# Tuning a minibinder against a DUF866 protein

The target was a DUF866-domain-containing protein from Bacillariophyta.

Target sequence: MGVIFILFMKAETENVGEIELRSDINLRISVKNSLSEETRENIVFNRSETVEQYEGDREAPYHFSLRWEGSKKPSILRALNDKEIATALKKKKKYKGGLPRKFTGDDGDCLSWVPLCAFECRGLEPYAFHPMTDEFVITSENGFRFDEDIELEDNEWADYDAENDVPVSIQDVEFKFEAV

Starting minibinder: MIHVEKDSGNTYRVFADDGKYLGLIYVDSDDPEEREEQIKKGVARYQVIYEKEKARKARKAAR

This is the structural model for those sequences.
């Protein structure tokens, strides 16, 4: 079966209530071959767009596939839905990071690594996430919502909650993938 | 103009008109028309991403 990888986020925040990774947006990652030094960078996929693995295949569809040089079979990446994640992580008794969830202001205060989503991977390993535009929705500590033109490409973002007259910011953003 | 080059198996590398590598497309059909459509869709996706990044850098440089 595949290996479960979790995407984590860490950041410093000011006046942030929540940060949510959207489920219906393009994500950009880089992957490496599980068995060699071969890599492919800047793979874009959308968790709402799936492809069947085989003719007559009863396994879940995948979101990205590639065939490494010299390999006879494709390697695949499949984003897990909430039910699949819960089932898979229950089997991972050594994993203590919890289920994927929204990032909160408390996480920013504590500089905690927050699990955002999970993938099942066969023959490839995601190793980098490359933020673009609008992957995230940010809600201020007072409930003001920012959901347009959210750009984390430079690992920071700031705006102003005009209803409550306070700045809102995210700084020193880091992402990582970890196998579980 | 954005162009693609065959990579390996069923993937293509996407390049911008200035030669910048943008990313990878996967195509999973044996039907020539469906393959062409998948490539066009992937190119369009990378074009949008590239134009947004260019516009952002231009705004940032103008500050």
């Amino acid at each position: 079966m595949g290996v479960i990888f979790i995407l984590f986020m860490k950041a410093e925040t000011e006046n942030v209530g929540e940060i949510e990774l959207r489920s219906d947006i393009n994500l950009r990652i880089s992957v490496k071959n599980s068995l060699s030094e071969e890599t492919r960078e800047n793979i874009v996929f959308n968790r709402s767009e799936t492809v069947e693995q085989y003719e007559g295949d009863r396994e879940a569809p995948y979101h990205f596939s590639l065939r490494w040089e010299g390999s006879k079979k494709p390697s695949i990446l499949r984003a897990l839905n909430d039910k699949e994640i819960a089932t898979a992580l229950k089997k991972k008794k050594k994993y203590k990071g919890g289920l994927p969830r929204k990032f909160t202001g408390d996480d920013g205060d504590c500089l905690s690594w927050v699990p955002l989503c999970a993938f099942e991977c066969r023959g490839l390993e995601p190793y980098a996430f490359h933020p673009m535009t609008d992957e995230f929705v940010i809600t201020s500590e007072n409930g003001f919502r920012f959901d347009e033109d959210i750009e984390l490409e430079d690992n920071e973002w700031a705006d102003y909650d005009a209803e409550n007259d306070v700045p809102v910011s995210i700084q020193d953003v880091e992402f990582k993938f970890e196998a579980v | 103009m954005i162009h693609v080059e065959k990579d390996s198996g069923n993937t293509y590398r996407v390049f911008a008109d200035d030669g910048k590598y943008l990313g990878l497309i996967y195509v999973d059909s044996d039907d020539p028309e469906e393959r062409e459509e998948q490539i066009k869709k992937g190119v369009a996706r990378y074009q949008v991403i590239y134009e947004k990044e260019k516009a952002r850098k231009a705004r940032k440089a103008a500050r």

All structures and binding effects described here were computed predictions, with no experimental measurements behind them.

## The binder's third strand

The first mutant, L24→T, sent predicted affinity sharply down. In the binder's third strand, L24 had packed against the target's R40 and I43 and shared a backbone hydrogen bond with N42. With threonine, no reliable bound arrangement emerged. A shorter, more polar side chain probably could not fill the same space.

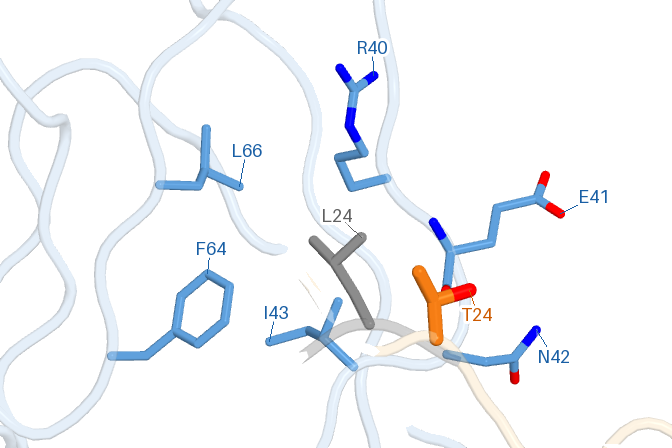
L24→T near the target's R40, N42 and I43, with the old side chain gray, the new one orange and target residues blue. These views use one predicted model apiece and draw its polar contacts as dashes; the text goes by what most predictions agree on, which may be fewer bonds.

With Y26→M, further along that strand, predicted affinity rose steeply. The tyrosine had packed against the target's Y62, F64 and S65 and hydrogen-bonded to Y62. Methionine kept the packing without the bond, while the binder's L24 reached target F64 and lost its backbone bond to N42. A flexible, nonpolar chain may have settled better against this aromatic patch. This mutant became the incumbent, the design to beat.

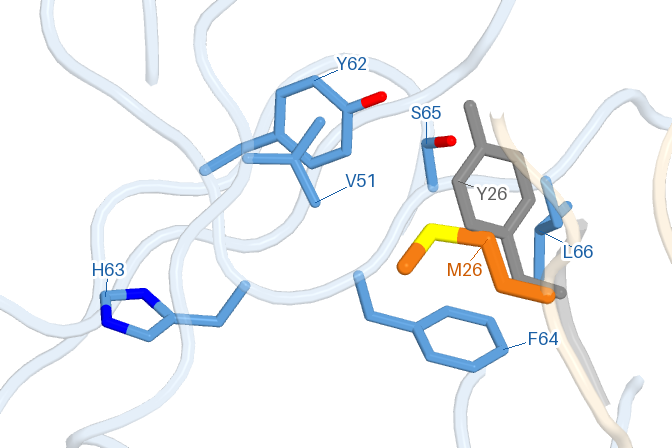
Y26→M beside the target's Y62, F64 and S65.

## Along the helix

Swapping R45→K in the binder's helix left predicted affinity about level, and the incumbent stayed. Arginine had lain against the target's N26 and V44 and formed a salt bridge with its E49. Lysine retained only the V44 packing but added a hydrogen bond to that residue's backbone, possibly an even trade.

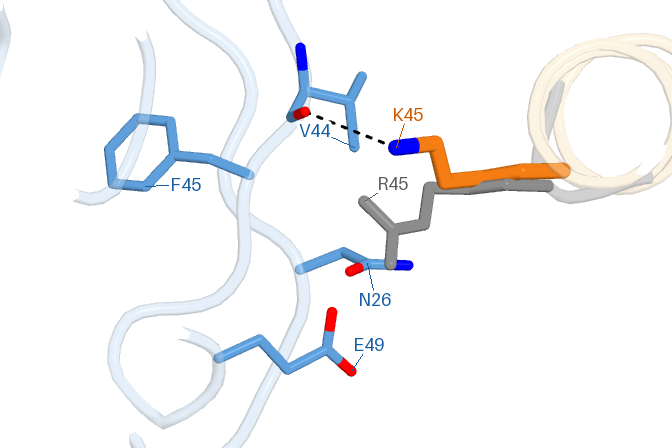
R45→K with the target's N26, V44 and E49.

Predicted affinity also held steady for Y50→D, which was not kept. Neither side chain at this helix position made lasting contact with the target, which probably explained why such a drastic chemical change mattered so little.

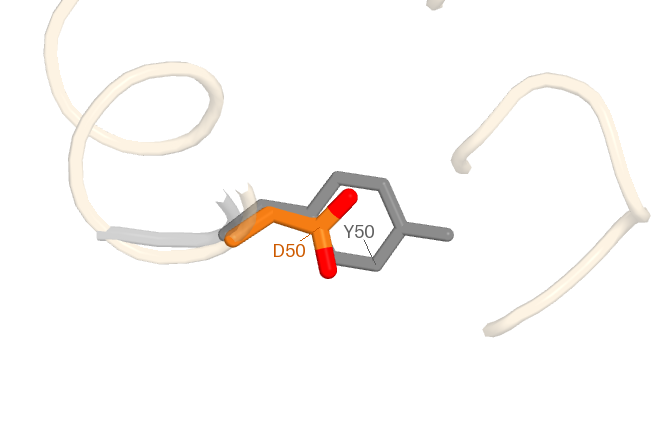
Y50→D, with no target residue near enough to draw.

The helix mutant Y46→R brought a large fall in predicted affinity. The binder's tyrosine had rested on target V44 and hydrogen-bonded to the backbone of N42 and V44. The arginine version could not be placed on the target with confidence. Arginine can donate hydrogen bonds too, but it apparently could not replace a rigid, uncharged ring that combined bonding with packing.

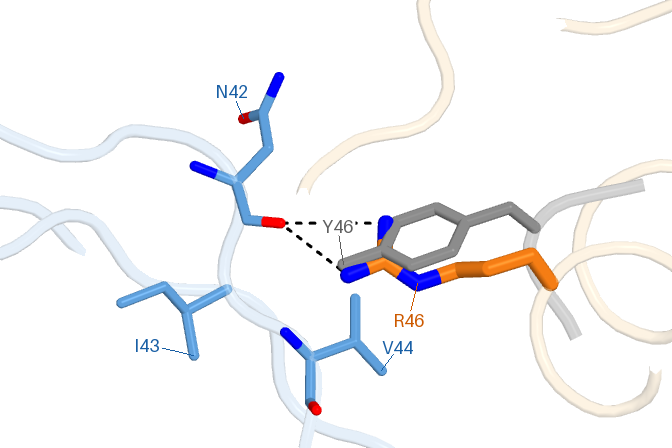
Y46→R next to the target's N42, I43 and V44.

Near the helix's end, R59→M made no real difference to predicted affinity and was dropped. The binder's arginine had formed a salt bridge with target E151, whereas methionine found no stable partner. Exposed ion pairs often contribute little because water competes for both charges, and that may have applied here.

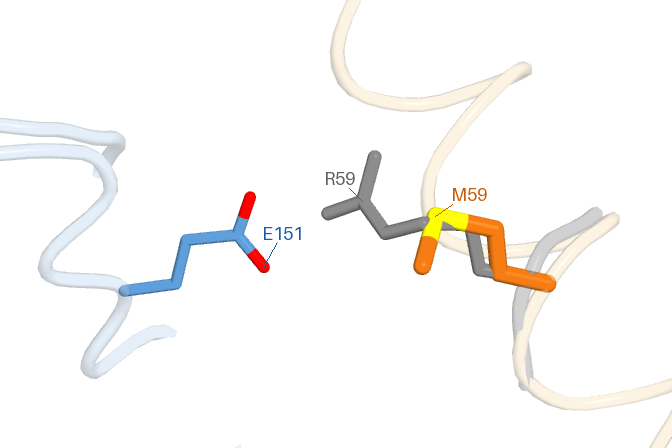
R59→M and the target's E151.

## Strand and helix contacts across the target's face

Predicted affinity fell a long way with G23→A, in the binder's third strand. Glycine had only grazed the target's E41 and N42, while alanine pressed against V44. Some contacts appeared, including binder Y21 against target N42 and a restored backbone bond from L24 to N42. But the binder's M26 lost target S65, R45 lost V44, and Y46 lost its bond to N42. The added methyl group seemed to shift the whole fit.

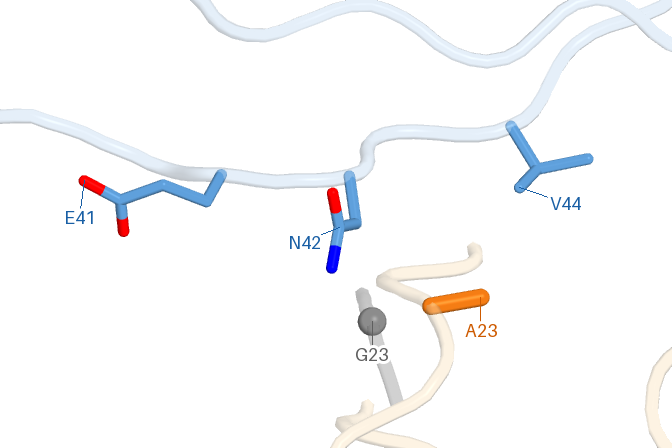
G23→A among the target's E41, N42 and V44.

Back on the helix, R59→K left predicted affinity essentially unchanged, so the incumbent stood. Lysine preserved the positive charge but not the salt bridge to target E151, and the binder's S8 picked up a hydrogen bond to target R40. Like methionine, it suggested that the bridge was dispensable.

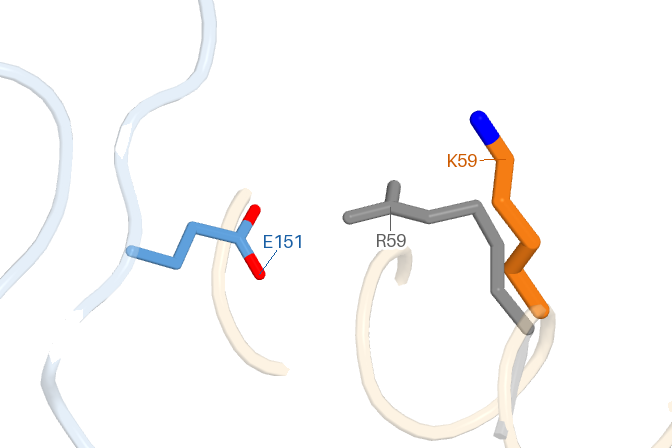
R59→K and the target's E151.

The strand swap M26→E caused a steep fall in predicted affinity. Methionine had packed against the target's Y62, F64 and S65. Glutamate touched and hydrogen-bonded to S65 but left both rings, and the binder's D28 lost contact with target V51. Tyrosine and methionine had each covered those rings, a job for which a charged carboxylate was probably ill suited.

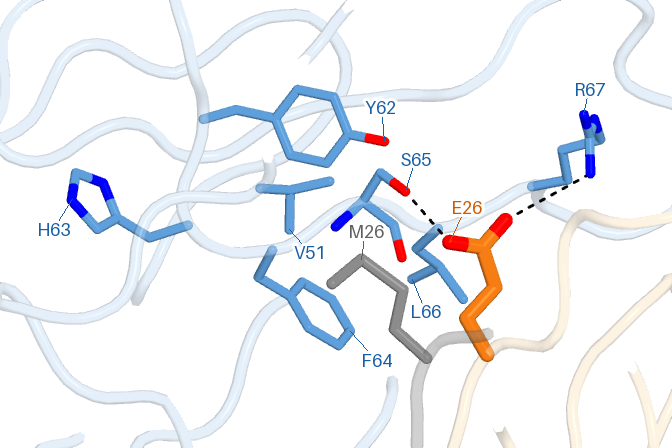
M26→E beside the target's Y62, F64 and S65.

In the binder's first strand, D7→W lowered predicted affinity drastically. Aspartate had formed a salt bridge with target R40, and the tryptophan mutant yielded no trustworthy complex. Lost charge, added bulk or both could have been responsible.

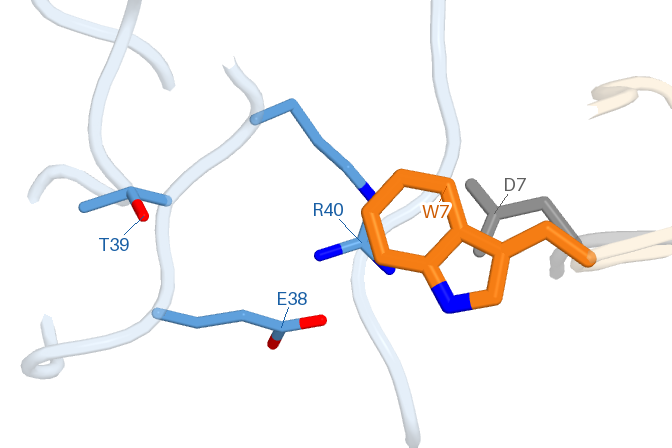
D7→W laid onto the earlier design's pose, near the target's E38, T39 and R40.

G23→D likewise produced a large fall in predicted affinity. Where the binder's glycine had brushed the target's E41 and N42, aspartate left the binding geometry unresolved. Charge repulsion from E41 may have contributed, but since neutral alanine had also fared badly, lack of room was the simpler inference.

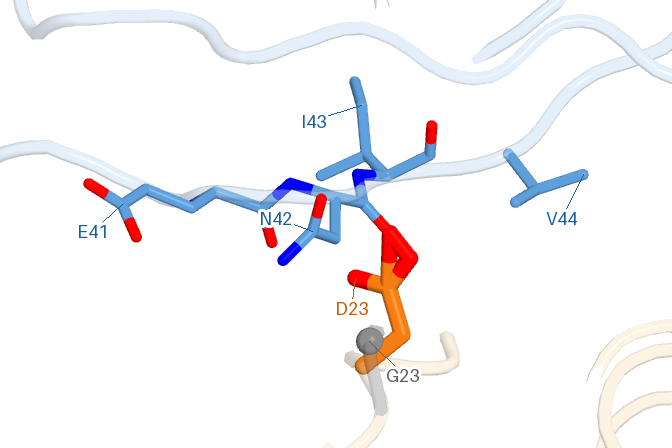
G23→D among the target's E41, N42, I43 and V44.

## The patch around the target's V44 and M132

Trimming the helix residue with I49→V cost a great deal of predicted affinity. Isoleucine had spanned the target's V44 and M132, but valine reached only M132. The binder's L22 also lost its backbone bond to target N42. New hydrogen bonds, from binder N10 to the backbone of target S65 and R67 and from binder D28 to target Y62, evidently did not compensate.

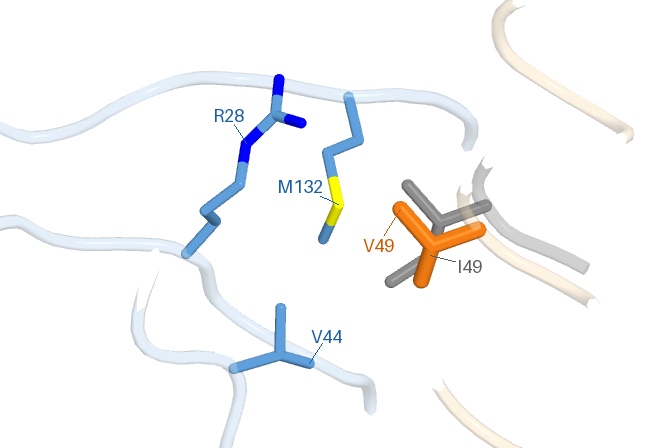
I49→V with the target's V44 and M132.

Predicted affinity fell heavily for I49→N as well. Asparagine also kept target M132 and let go of V44. The binder's R59 gained a salt bridge to target D149, but L24 lost F64, D28 lost V51, and E53 lost its bridge to R28. Together, the two mutants suggested that this position needed enough nonpolar reach to cover V44.

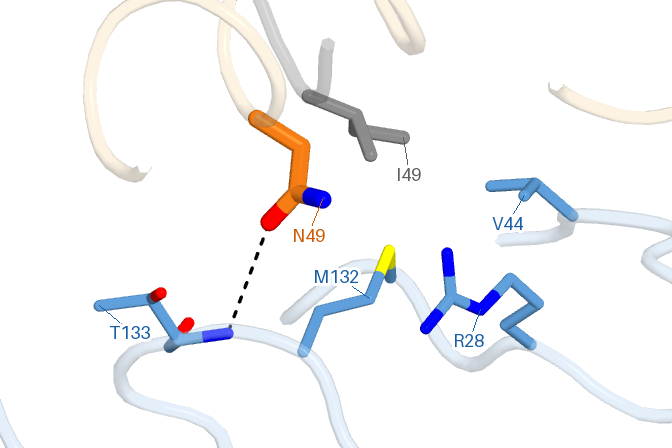
I49→N with the target's R28, V44 and M132.

## Polar contacts at the edges

With S8→N, in the binder's first strand, predicted affinity rose. Serine had hydrogen-bonded to the backbone of R67 in a target loop, and asparagine bonded to the backbone of both R67 and W68. Its longer amide side chain, able to donate and accept hydrogen bonds, probably matched the loop better. This mutant, still carrying M26, became the incumbent.

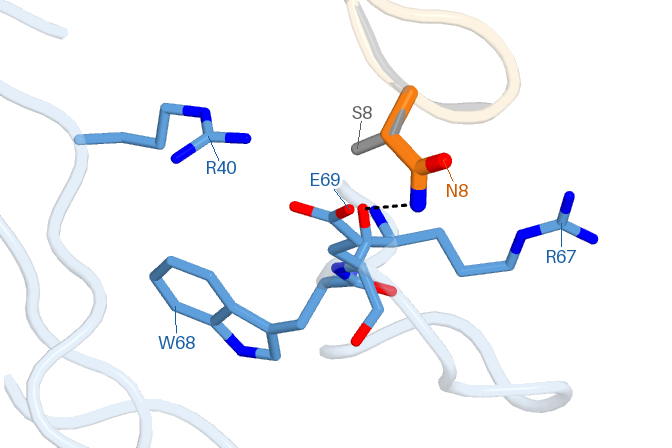
S8→N beside the target's R67, W68 and E69.

The helix swap E53→D left predicted affinity roughly where it was and was not adopted. The binder's glutamate had bridged to target R28 while sitting near the like-charged E153. The shorter aspartate lost the bridge and remained near E153, suggesting that this ion pair added little.

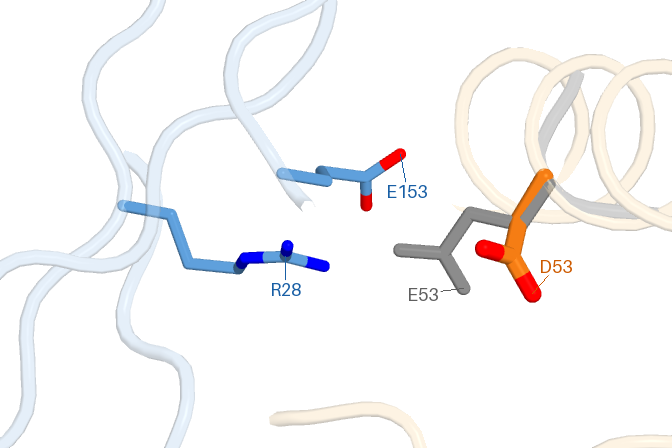
E53→D with the target's R28 and E153.

## Around the target's R40 and N42

For L24→Y, predicted affinity fell markedly. The binder's leucine had nestled against the target's R40, I43 and F64, whereas tyrosine touched only R40. A salt bridge gained between binder R56 and target E151 did not make up for it. Given the threonine result, this strand position seemed to need leucine's intermediate size and nonpolar shape.

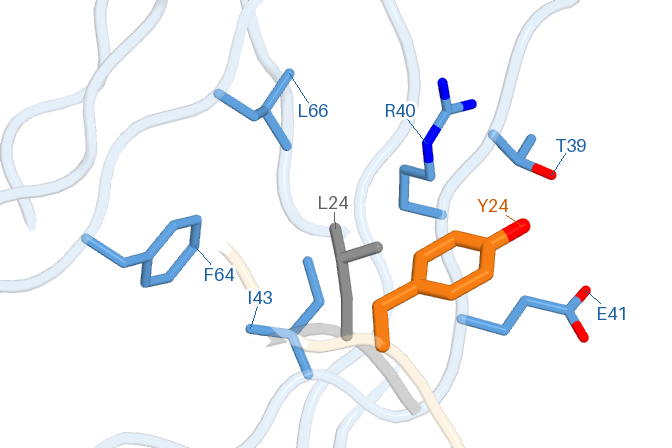
L24→Y among the target's R40, I43 and F64.

Even the conservative D7→E drove predicted affinity far down. Glutamate maintained aspartate's salt bridge with target R40, but the binder's L24 lost its packing against target I43. The longer chain may have nudged the sheet out of position, although the contacts did not fully explain so large a fall.

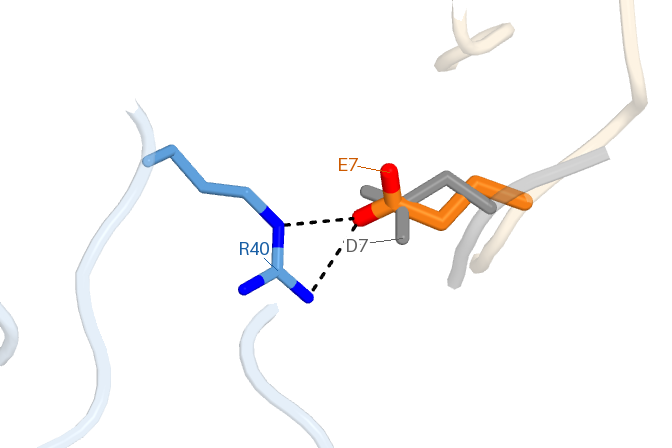
D7→E and the target's R40.

L22→F, in the third strand, had little effect on predicted affinity, and the incumbent remained. The binder's leucine had bonded to target N42 through its backbone, while phenylalanine only skimmed N42. Neither side chain appeared to supply important packing.

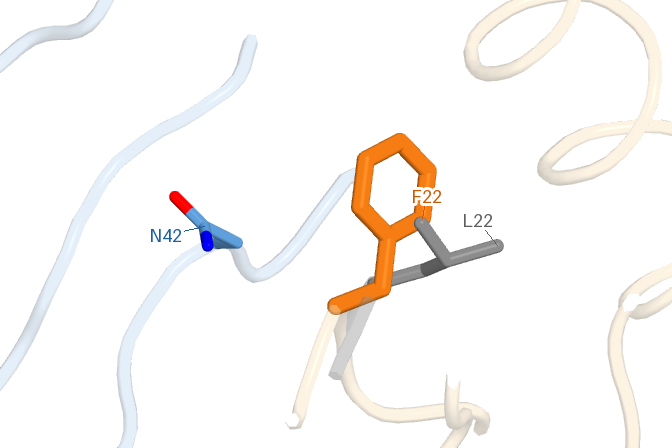
L22→F next to the target's N42.

## The complex as a whole

The best design overall carried Y26→M and S8→N. Its predicted affinity was far above the starting design's, and its interface was modelled with confidence.

Final minibinder: MIHVEKDNGNTYRVFADDGKYLGLIMVDSDDPEEREEQIKKGVARYQVIYEKEKARKARKAAR

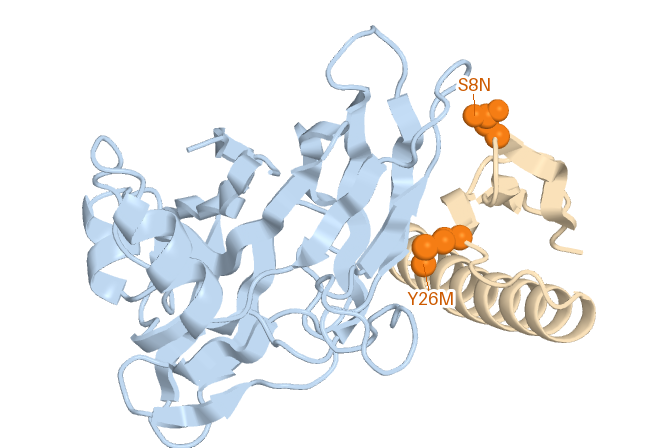
The final complex, with the target pale blue, the binder pale orange and the side chains changed from the start as orange spheres.

## What this target wants from a binder

The predictions favored closely fitted nonpolar side chains at the center: leucine at binder position 24 against the target's R40, I43 and F64, methionine at 26 against Y62 and F64, and isoleucine at 49 across V44 and M132. They also favored tyrosine at binder position 46, packing on target V44 and bonding to the nearby backbone, and glycine at 23, where there seemed to be no room for a side chain.

Among the polar positions, the preferred binder residues were a short aspartate at 7, paired with target R40, and asparagine at 8, bonding to the backbone of target R67 and W68. Binder positions 22, 45, 50, 53 and 59 tolerated the swaps tried, even when a salt bridge disappeared.

The predictions argued against charge at binder positions 26 and 46, shorter side chains at 49, smaller polar or larger aromatic residues at 24, and added bulk at 7 or 23. New polar contacts elsewhere did not rescue mutants that gave up central packing.